The target is a CENP-V/GFA domain-containing protein from Gammaproteobacteria.

Target sequence: MIKGRCECKRVQYRIDGDIRDFSHCHCSQCRRLHGAAFASFAGVRRADFSYDSGESDLKCYASSPTHGRVFCGHCGSNILVELQAEPDELYLAMGTIEGDPALPEGYHIFVDSKAPWHSINDSLFQYPAEPDED

Starting antibody Fv, numbered sequentially along its heavy (H:) and light (L:) chains: VH: QVQLVQSGAEVKKPGASVKVSCKASGYTLTDDYINWMRQAPGQGLEWMGWIDALYRSIKYADKFQGRVTFTLDTSISTAYMELSRLRSDDTAVYYCARDYIEGDIWKSYWGQGTLVTVSS VL: DVVMTQSPLSLPVTLGQPASISCRSSQSSPLILGPLFFHWYLQKPGQSPQLLIYKVSDRASGVPDRFSGSGSGTDFTLKISRVEAEDVGVYYCMQLYAIPYTFGQGTKLEIK

A model of the two together, with the target as the first chain:
Amino acid sequence: MIKGRCECKRVQYRIDGDIRDFSHCHCSQCRRLHGAAFASFAGVRRADFSYDSGESDLKCYASSPTHGRVFCGHCGSNILVELQAEPDELYLAMGTIEGDPALPEGYHIFVDSKAPWHSINDSLFQYPAEPDED
Amino acid sequence: QVQLVQSGAEVKKPGASVKVSCKASGYTLTDDYINWMRQAPGQGLEWMGWIDALYRSIKYADKFQGRVTFTLDTSISTAYMELSRLRSDDTAVYYCARDYIEGDIWKSYWGQGTLVTVSS
Amino acid sequence: DVVMTQSPLSLPVTLGQPASISCRSSQSSPLILGPLFFHWYLQKPGQSPQLLIYKVSDRASGVPDRFSGSGSGTDFTLKISRVEAEDVGVYYCMQLYAIPYTFGQGTKLEIK
Repeated sequence: MIKGRCECKRVQYRIDGDIRDFSHCHCSQCRRLHGAAFASFAGVRRADFSYDSGESDLKCYASSPTHGRVFCGHCGSNILVELQAEPDELYLAMGTIEGDPALPEGYHIFVDSKAPWHSINDSLFQYPAEPDED
Repeated sequence: QVQLVQSGAEVKKPGASVKVSCKASGYTLTDDYINWMRQAPGQGLEWMGWIDALYRSIKYADKFQGRVTFTLDTSISTAYMELSRLRSDDTAVYYCARDYIEGDIWKSYWGQGTLVTVSS
Repeated sequence: DVVMTQSPLSLPVTLGQPASISCRSSQSSPLILGPLFFHWYLQKPGQSPQLLIYKVSDRASGVPDRFSGSGSGTDFTLKISRVEAEDVGVYYCMQLYAIPYTFGQGTKLEIK
């Protein structure tokens, strides 16, 4: 059981399952939307995710024709991203997850768009864009 | 004024390939995504797939079974669709369309279409 | 695949009268934002399709306010409050919440 919340605690959620993916996204949209050098995401199955409270406080933003973003309308905390091409997956903003859940090994994506004032100092794998899949 | 200008009509034999170009005018084709559609004579619209430059991802409709390839040359703001092993039922007008969101507004600009005729 | 079924397929209408086109999908979207990935297009004679309504109900740039869209779940409607001669063409609904994206069969609107 993994739990998460926004800063103001209106939105609270749970994951009845595993975090299946862990990534650090350096794309320009993620940098702007999160106000950060990169955004960290936990990939989970949509079926494992549910809200405990505050679903009515959420706001949604279609940041592109393929990406939808969900945030707390009261405090502005980013909650998740959904990809239209991956309807069974949700990508949760890692900063809203409570505790220290078990994570797969992380990696960096969209490193070609990395902020010029930030240096990656870990040894995690770095992809120029999305990971290659056959 | 955003325009997508497509290459001219083509006549092909069954088994050949065709490559349709789609050149952006009025802006640089960098972080956008392009849909490809086709319309057989007297018929409705059919989606073939998209290429998303921002996320460097491509999606093909399963129907085209490894016969279609999308590419993008950002240096000349041109997208390409190549369809191989042509059959007579591939005769259609092929469209590229750019979709993007600016503020709250969804925008969709279509090329003029490229007629591809496949006949023996 | 999601099947989009339009009704009617042929719509003769008198100038100045209202028109209504329905579109029914075979499945609703699994996405949180899924209801917003439903659009209407107009293809005027000899032209490429143009976006008319996006996100179910929002008019595209330059589209007159006599056009309106509504719907939810699997049932969507396009209405024209007063048909004008420039409205002639084929109207398509499109869902973009499931791959492959699919269009309705088209509704041919004509002035009688």

Every structure and every effect on binding described here comes from computation rather than measurement.

Round 1 combines H:Y55H and L:I99Q. H:Tyr55 hydrogen-bonds to Gln29 and lies against His67 and Phe110, while L:Ile99 touches Ala85 (unprefixed residues are the target's). Once these mutations are made, the predicted interaction is undermined. The variant cannot be placed reliably on the target, so no contacts explain the loss.

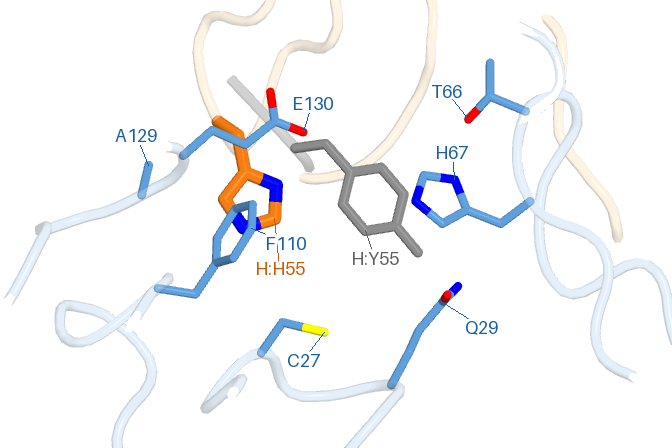
H:Y55H overlaid on the earlier pose near Gln29, His67 and Phe110, with the old side chain gray, the new one orange and target residues blue. Here and below, any dashes link polar atoms that lie close in one sampled model; a bond that most other predictions lack is treated as absent in the text.

Round 2 makes H:L54E, L:I32P, L:L33S and L:L96A. H:Leu54 touches Gln29, L:Ile32 meets Val70 and Leu80, and L:Leu33 meets Cys60, Gly68 and Glu82. Backbone hydrogen bonds join L:Ile32 and L:Leu33 to Glu82, and L:Leu96 to Gln84. The variant is classed as lowering predicted affinity. Its pose is uncertain, but proline lacks an amide hydrogen and could break a bond to Glu82.

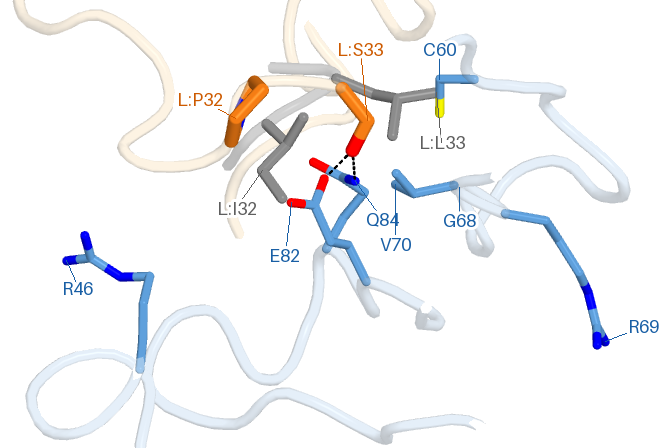
L:L33S and L:I32P near Cys60, Val70 and Glu82.

Round 3 pairs H:L54G, at the Gln29 contact, with H:G103P, where glycine grazes Tyr61. According to the model, the pair likely diminishes binding. No dependable pose emerges; lost leucine packing and a constrained loop are both plausible causes.

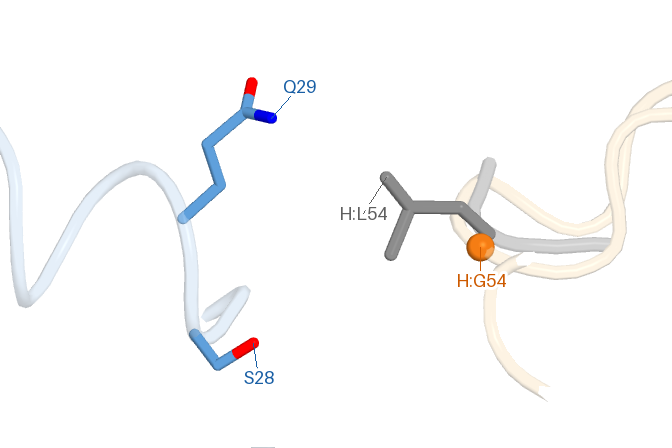
H:L54G beside Ser28 and Gln29.

Round 4 tests H:Y33W and L:Y101R. H:Tyr33 rests on Pro65 and Thr66, and L:Tyr101 hydrogen-bonds to Gln84. Predicted affinity after these mutations is reduced. Added bulk or charge may fit poorly, though the geometry is unresolved.

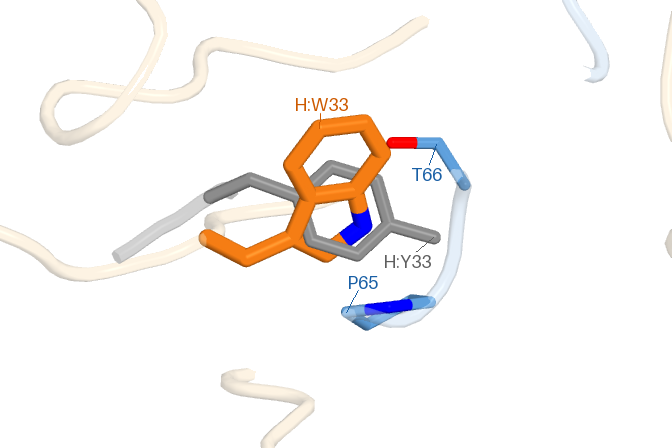
H:Y33W beside Pro65 and Thr66.

Round 5 introduces H:R56G and L:I32L. H:Arg56 forms a salt bridge with Asp112 and touches Ala129; L:Ile32 sits against Val70 and Leu80. Computed binding comes out weaker than for the best design so far. Without a trustworthy pose, loss of the charge and altered branching remain only candidate explanations.

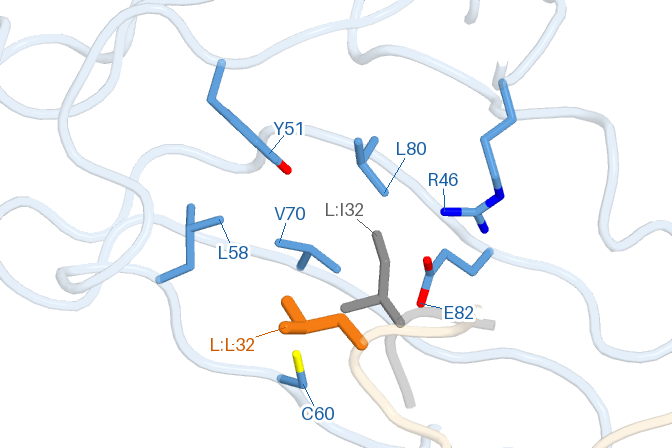
L:I32L near Val70, Leu80 and Glu82.

Round 6 makes L:L31H and L:L33E. L:Leu31 contacts Glu82, Gln84 and Pro87, and L:Leu33 contacts Cys60, Gly68 and Glu82. The modelled complex is likely looser than with the best design so far. Placement is again uncertain, but a glutamate beside Glu82 could be repelled.

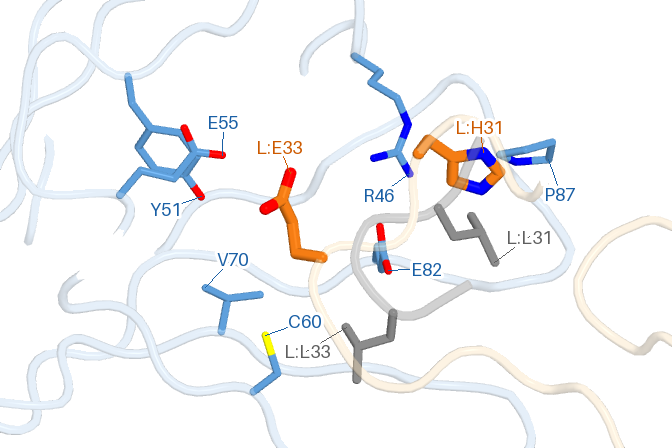
L:L33E and L:L31H overlaid on the earlier pose near Cys60, Glu82 and Pro87.

Round 7 combines H:Y33L and H:Y55H, replacing the tyrosine on Pro65 and Thr66 and the one that reaches Gln29, His67 and Phe110. Once both are made, the predicted interaction is strengthened, and they are carried forward. H:Leu33 keeps its predecessor's contacts, H:His55 hydrogen-bonds to His67, and H:Ile101 now reaches Pro65. Smaller side chains may let this target loop settle closer. H:Y55H also appears in round 1, so its accompanying mutation evidently matters.

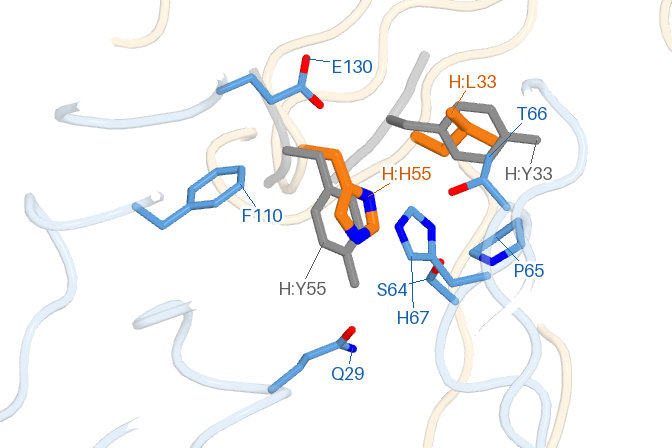
H:Y55H and H:Y33L around Pro65, Thr66 and His67.

Round 8 tests H:L33M and L:I32W. H:Leu33 touches Pro65 and Thr66; L:Ile32 touches Leu80 and bonds to Glu82 through its backbone. The variant is predicted to be affinity-enhancing and becomes the best design so far. H:Met33 stays on Pro65, while L:Trp32 spreads across Thr66, His67, Gly68, Glu82 and Gln84. That broad surface may offset the lost backbone bond and the loss of the hydrogen bond from H:Asp52 to Thr66.

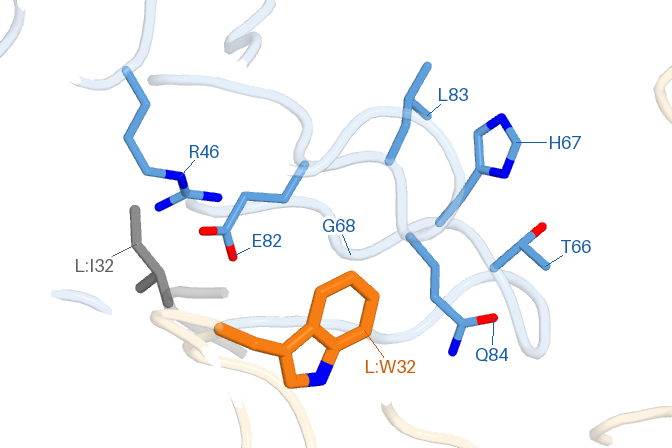
L:I32W near Thr66, His67, Glu82 and Gln84.

Round 9 makes L:L96A and L:A98Q. L:Leu96 has a backbone bond to Gln84, and L:Ala98 has no lasting target contact. The model indicates that the pair likely diminishes binding greatly. The backbone bond survives and L:Gln98 reaches Pro87, but L:Trp32 shifts from His67 and Gly68 toward Leu58 and Cys60. The cost may therefore be indirect.

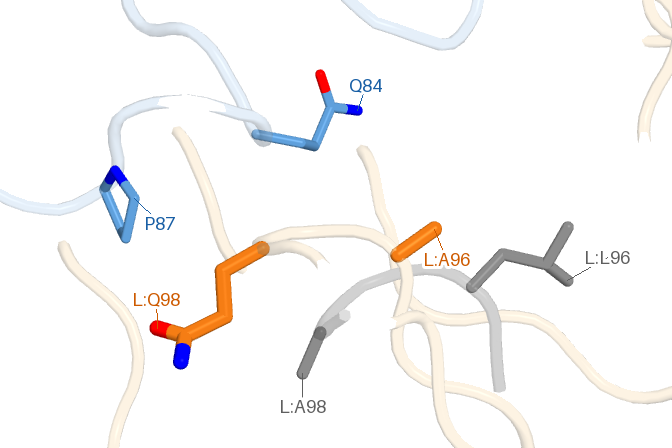
L:L96A and L:A98Q beside Gln84 and Pro87.

Round 10 combines L:L96A and L:A98Q with L:W32I and L:L33S. Beforehand, L:Trp32 covers the patch described in round 8, and L:Leu33 touches Leu58 and Val70 while its backbone bonds to Glu82. Predicted affinity after these mutations is improved, and all four are kept. L:Ile32 returns to Val70 and Leu80 and recovers its backbone bond. L:Ser33 fits against Cys60 and Gly68, bonding to Glu82 through both backbone and hydroxyl. Only these two positions differ from round 9, so together they account for the reversal, probably by satisfying the Glu82 carboxylate more fully.

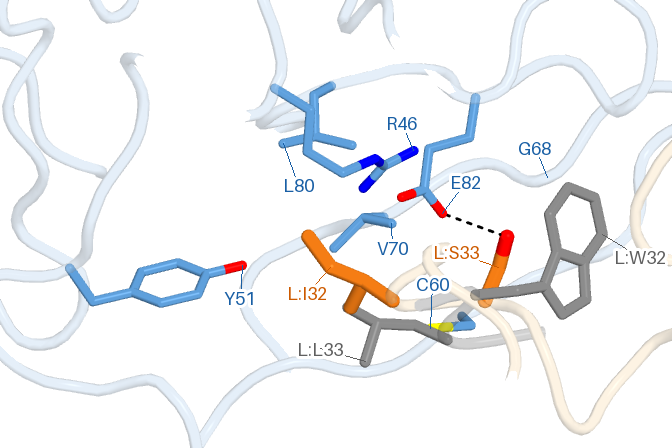
L:W32I and L:L33S among Cys60, Val70, Leu80 and Glu82.

Round 11 introduces H:D99T, H:I101L, L:Y97F and L:I99N. H:Asp99 grazes Pro65, and H:Ile101 covers Ala62, Ser64 and Pro65. L:Tyr97 skims Gln84, while L:Ile99 touches Ala85 and shares a backbone bond with Gln84. Computed binding comes out far weaker than for the best design so far. H:Thr99 meets Pro65, H:Leu101 trades Ala62 for Ser63, and L:Asn99 hydrogen-bonds to Gln84 but leaves Ala85. L:Phe37 also loses Ala62 and Gly68, suggesting poorer nonpolar packing overall.

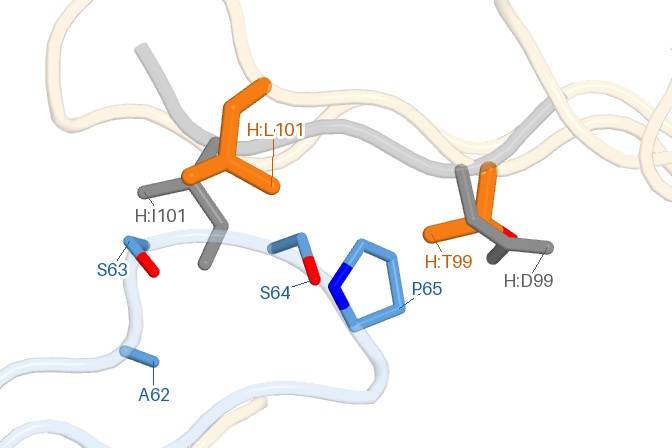
H:I101L and H:D99T along Ala62, Ser63, Ser64 and Pro65.

Round 12 pairs L:A96Y with L:Y97H. L:Ala96 offers only its backbone bond to Gln84, which L:Tyr97 scarcely reaches. The modelled complex is likely tighter than with the best design so far, and both mutations are retained. L:Tyr96 keeps the bond and adds packing on Pro65, while L:His97 remains peripheral. H:Lys59 gains a bond to the Ala85 backbone and H:Asp99 settles on Pro65, although the Asp112 salt bridge and the H:Asp52 bond to Thr66 are lost. Aromatic rings pack well on proline, making tyrosine the likelier contributor, though it is not tested alone.

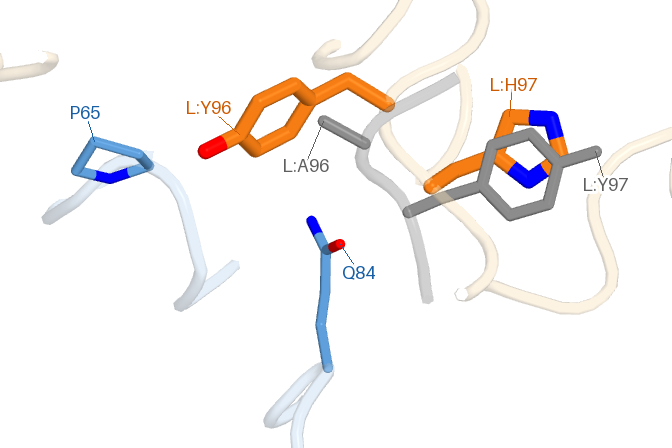
L:A96Y and L:Y97H near Pro65 and Gln84.

Round 13 makes H:I101L, L:S33A, L:V56A and L:H97F. H:Ile101 lies on Ala62, Ser64 and Pro65, and the L:Ser33 hydroxyl bonds to Glu82; L:Val56 and L:His97 make little or no contact. Once these mutations are made, the predicted interaction is severely undermined. H:Leu101 loses Pro65, and L:Ala33 loses Gly68 and the side-chain bond to Glu82. Either change could contribute, as could the lost bond from L:Tyr101 to Gln84.

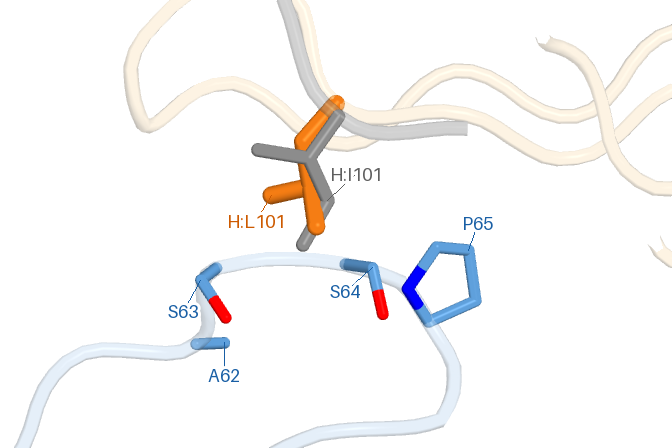
H:I101L beside Ala62, Ser64 and Pro65.

Round 14 tests L:L36F and L:Y96N. L:Leu36 lies along Cys60, Tyr61 and Ala62, and the L:Tyr96 ring rests on Pro65. The variant is classed as sharply lowering predicted affinity. L:Phe36 misses Tyr61, while L:Asn96 keeps the backbone bond to Gln84 but gives up Pro65. H:Lys59 also leaves Ala85, so the fit seems to loosen at several points.

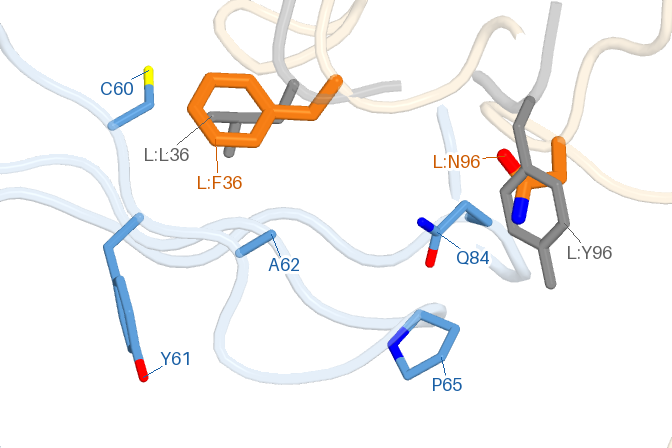
L:L36F and L:Y96N near Tyr61, Pro65 and Gln84.

Round 15 introduces H:I101V and L:I32T. H:Ile101 covers Ala62, Ser64 and Pro65; L:Ile32 covers Val70, Leu80 and Glu82. By the model's account, the pair likely diminishes binding substantially. H:Val101 reaches only Ser64, and L:Thr32 packs only against Val70, though its backbone bond persists. Both retain isoleucine's beta branching but appear too short to fill these sites.

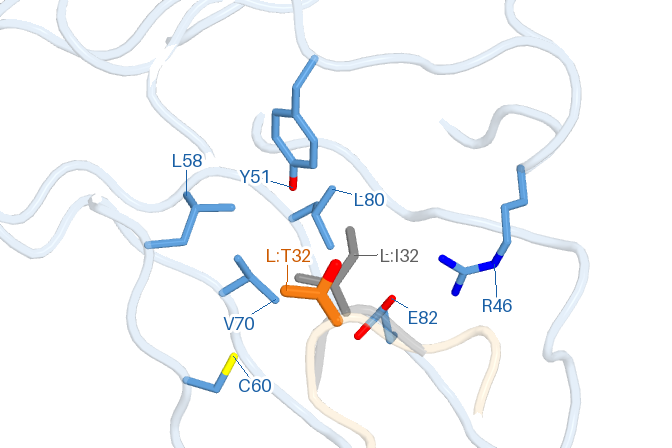
L:I32T near Val70, Leu80 and Glu82.

Round 16 combines L:S33Q and L:F37L. L:Ser33 engages Cys60, Gly68 and Glu82, and L:Phe37 rests on Ala62 and Gly68. Predicted affinity afterward is greatly reduced. L:Gln33 loses Gly68 and makes no side-chain bond to Glu82, while L:Leu37 merely brushes Gln84. Glutamine may be too long to replace serine, and leucine too small to replace the ring.

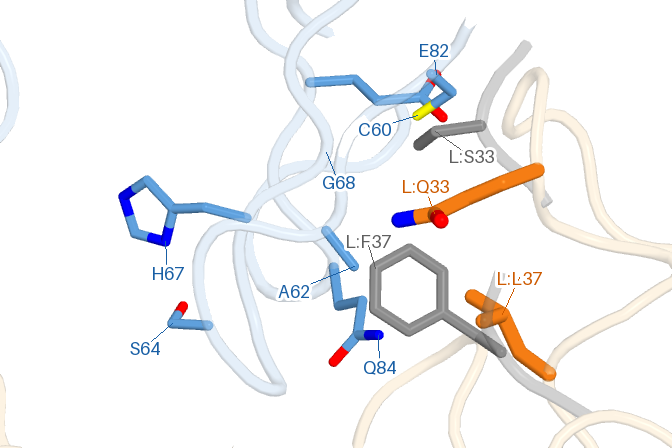
L:S33Q and L:F37L near Ala62, Gly68 and Glu82.

Round 17 makes H:H55Y and L:F37E. H:His55 touches His67, and L:Phe37 touches Ala62 and Gly68. Computed binding comes out much weaker than for the best design so far. H:Tyr55 regains Gln29 and Phe110, but L:Glu37 hardly reaches the target. As in round 16, L:Leu36 loses Cys60, which suggests that the phenylalanine also supports its neighbour.

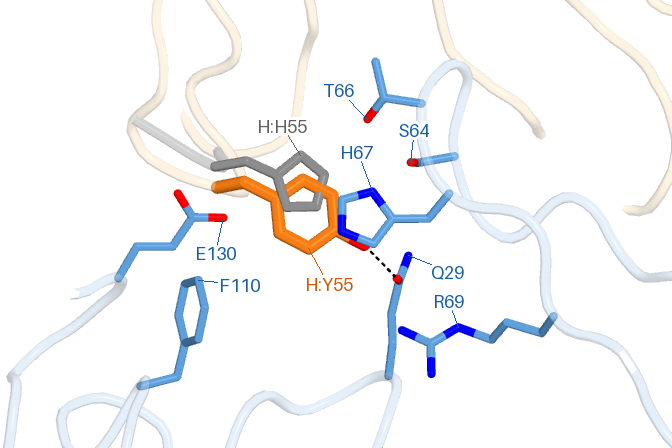
H:H55Y near Gln29, His67 and Phe110.

The best design overall is that of round 12, predicted to bind far better than the start. It carries H:Y33M, H:Y55H, L:L33S, L:L96Y, L:Y97H and L:A98Q.

Final sequence: VH: QVQLVQSGAEVKKPGASVKVSCKASGYTLTDDMINWMRQAPGQGLEWMGWIDALHRSIKYADKFQGRVTFTLDTSISTAYMELSRLRSDDTAVYYCARDYIEGDIWKSYWGQGTLVTVSS VL: DVVMTQSPLSLPVTLGQPASISCRSSQSSPLISGPLFFHWYLQKPGQSPQLLIYKVSDRASGVPDRFSGSGSGTDFTLKISRVEAEDVGVYYCMQYHQIPYTFGQGTKLEIK

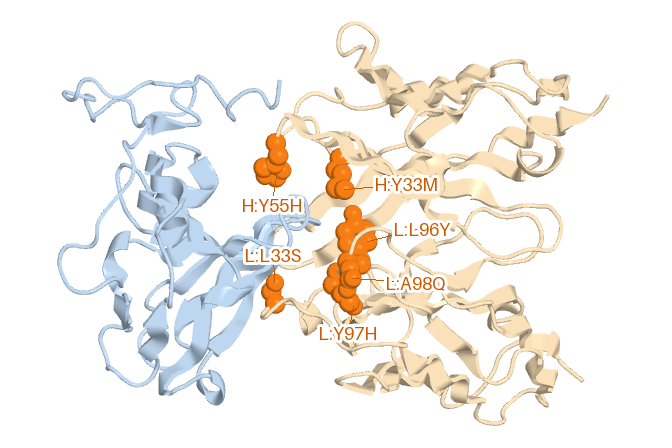
The final complex, with the target pale blue, the binder pale orange and side chains that differ from the start as orange spheres.

Against this target, the predictions favor hydrogen bonds to Glu82 and Gln84, surrounded by closely fitted nonpolar groups. Near Glu82, they favor isoleucine at L:32, which reaches Val70 and Leu80, paired with a small hydrogen-bond donor, serine, at L:33. Gln84 is held by L:Tyr101 and the backbone of L:96. The stretch from Cys60 to Gly68 suits leucine at L:36, aromatic rings at L:37 and L:96, isoleucine at H:101, a flexible hydrophobic residue at H:33 and histidine at H:55.

The predictions disfavor proline or an acidic side chain beside Glu82, shortening or rebranching the two isoleucines, and removing the ring at L:37. The Asp112 salt bridge appears dispensable, since it is absent from the best design and returns in several much poorer ones. Because every round changes several residues, these preferences are inferred from combinations.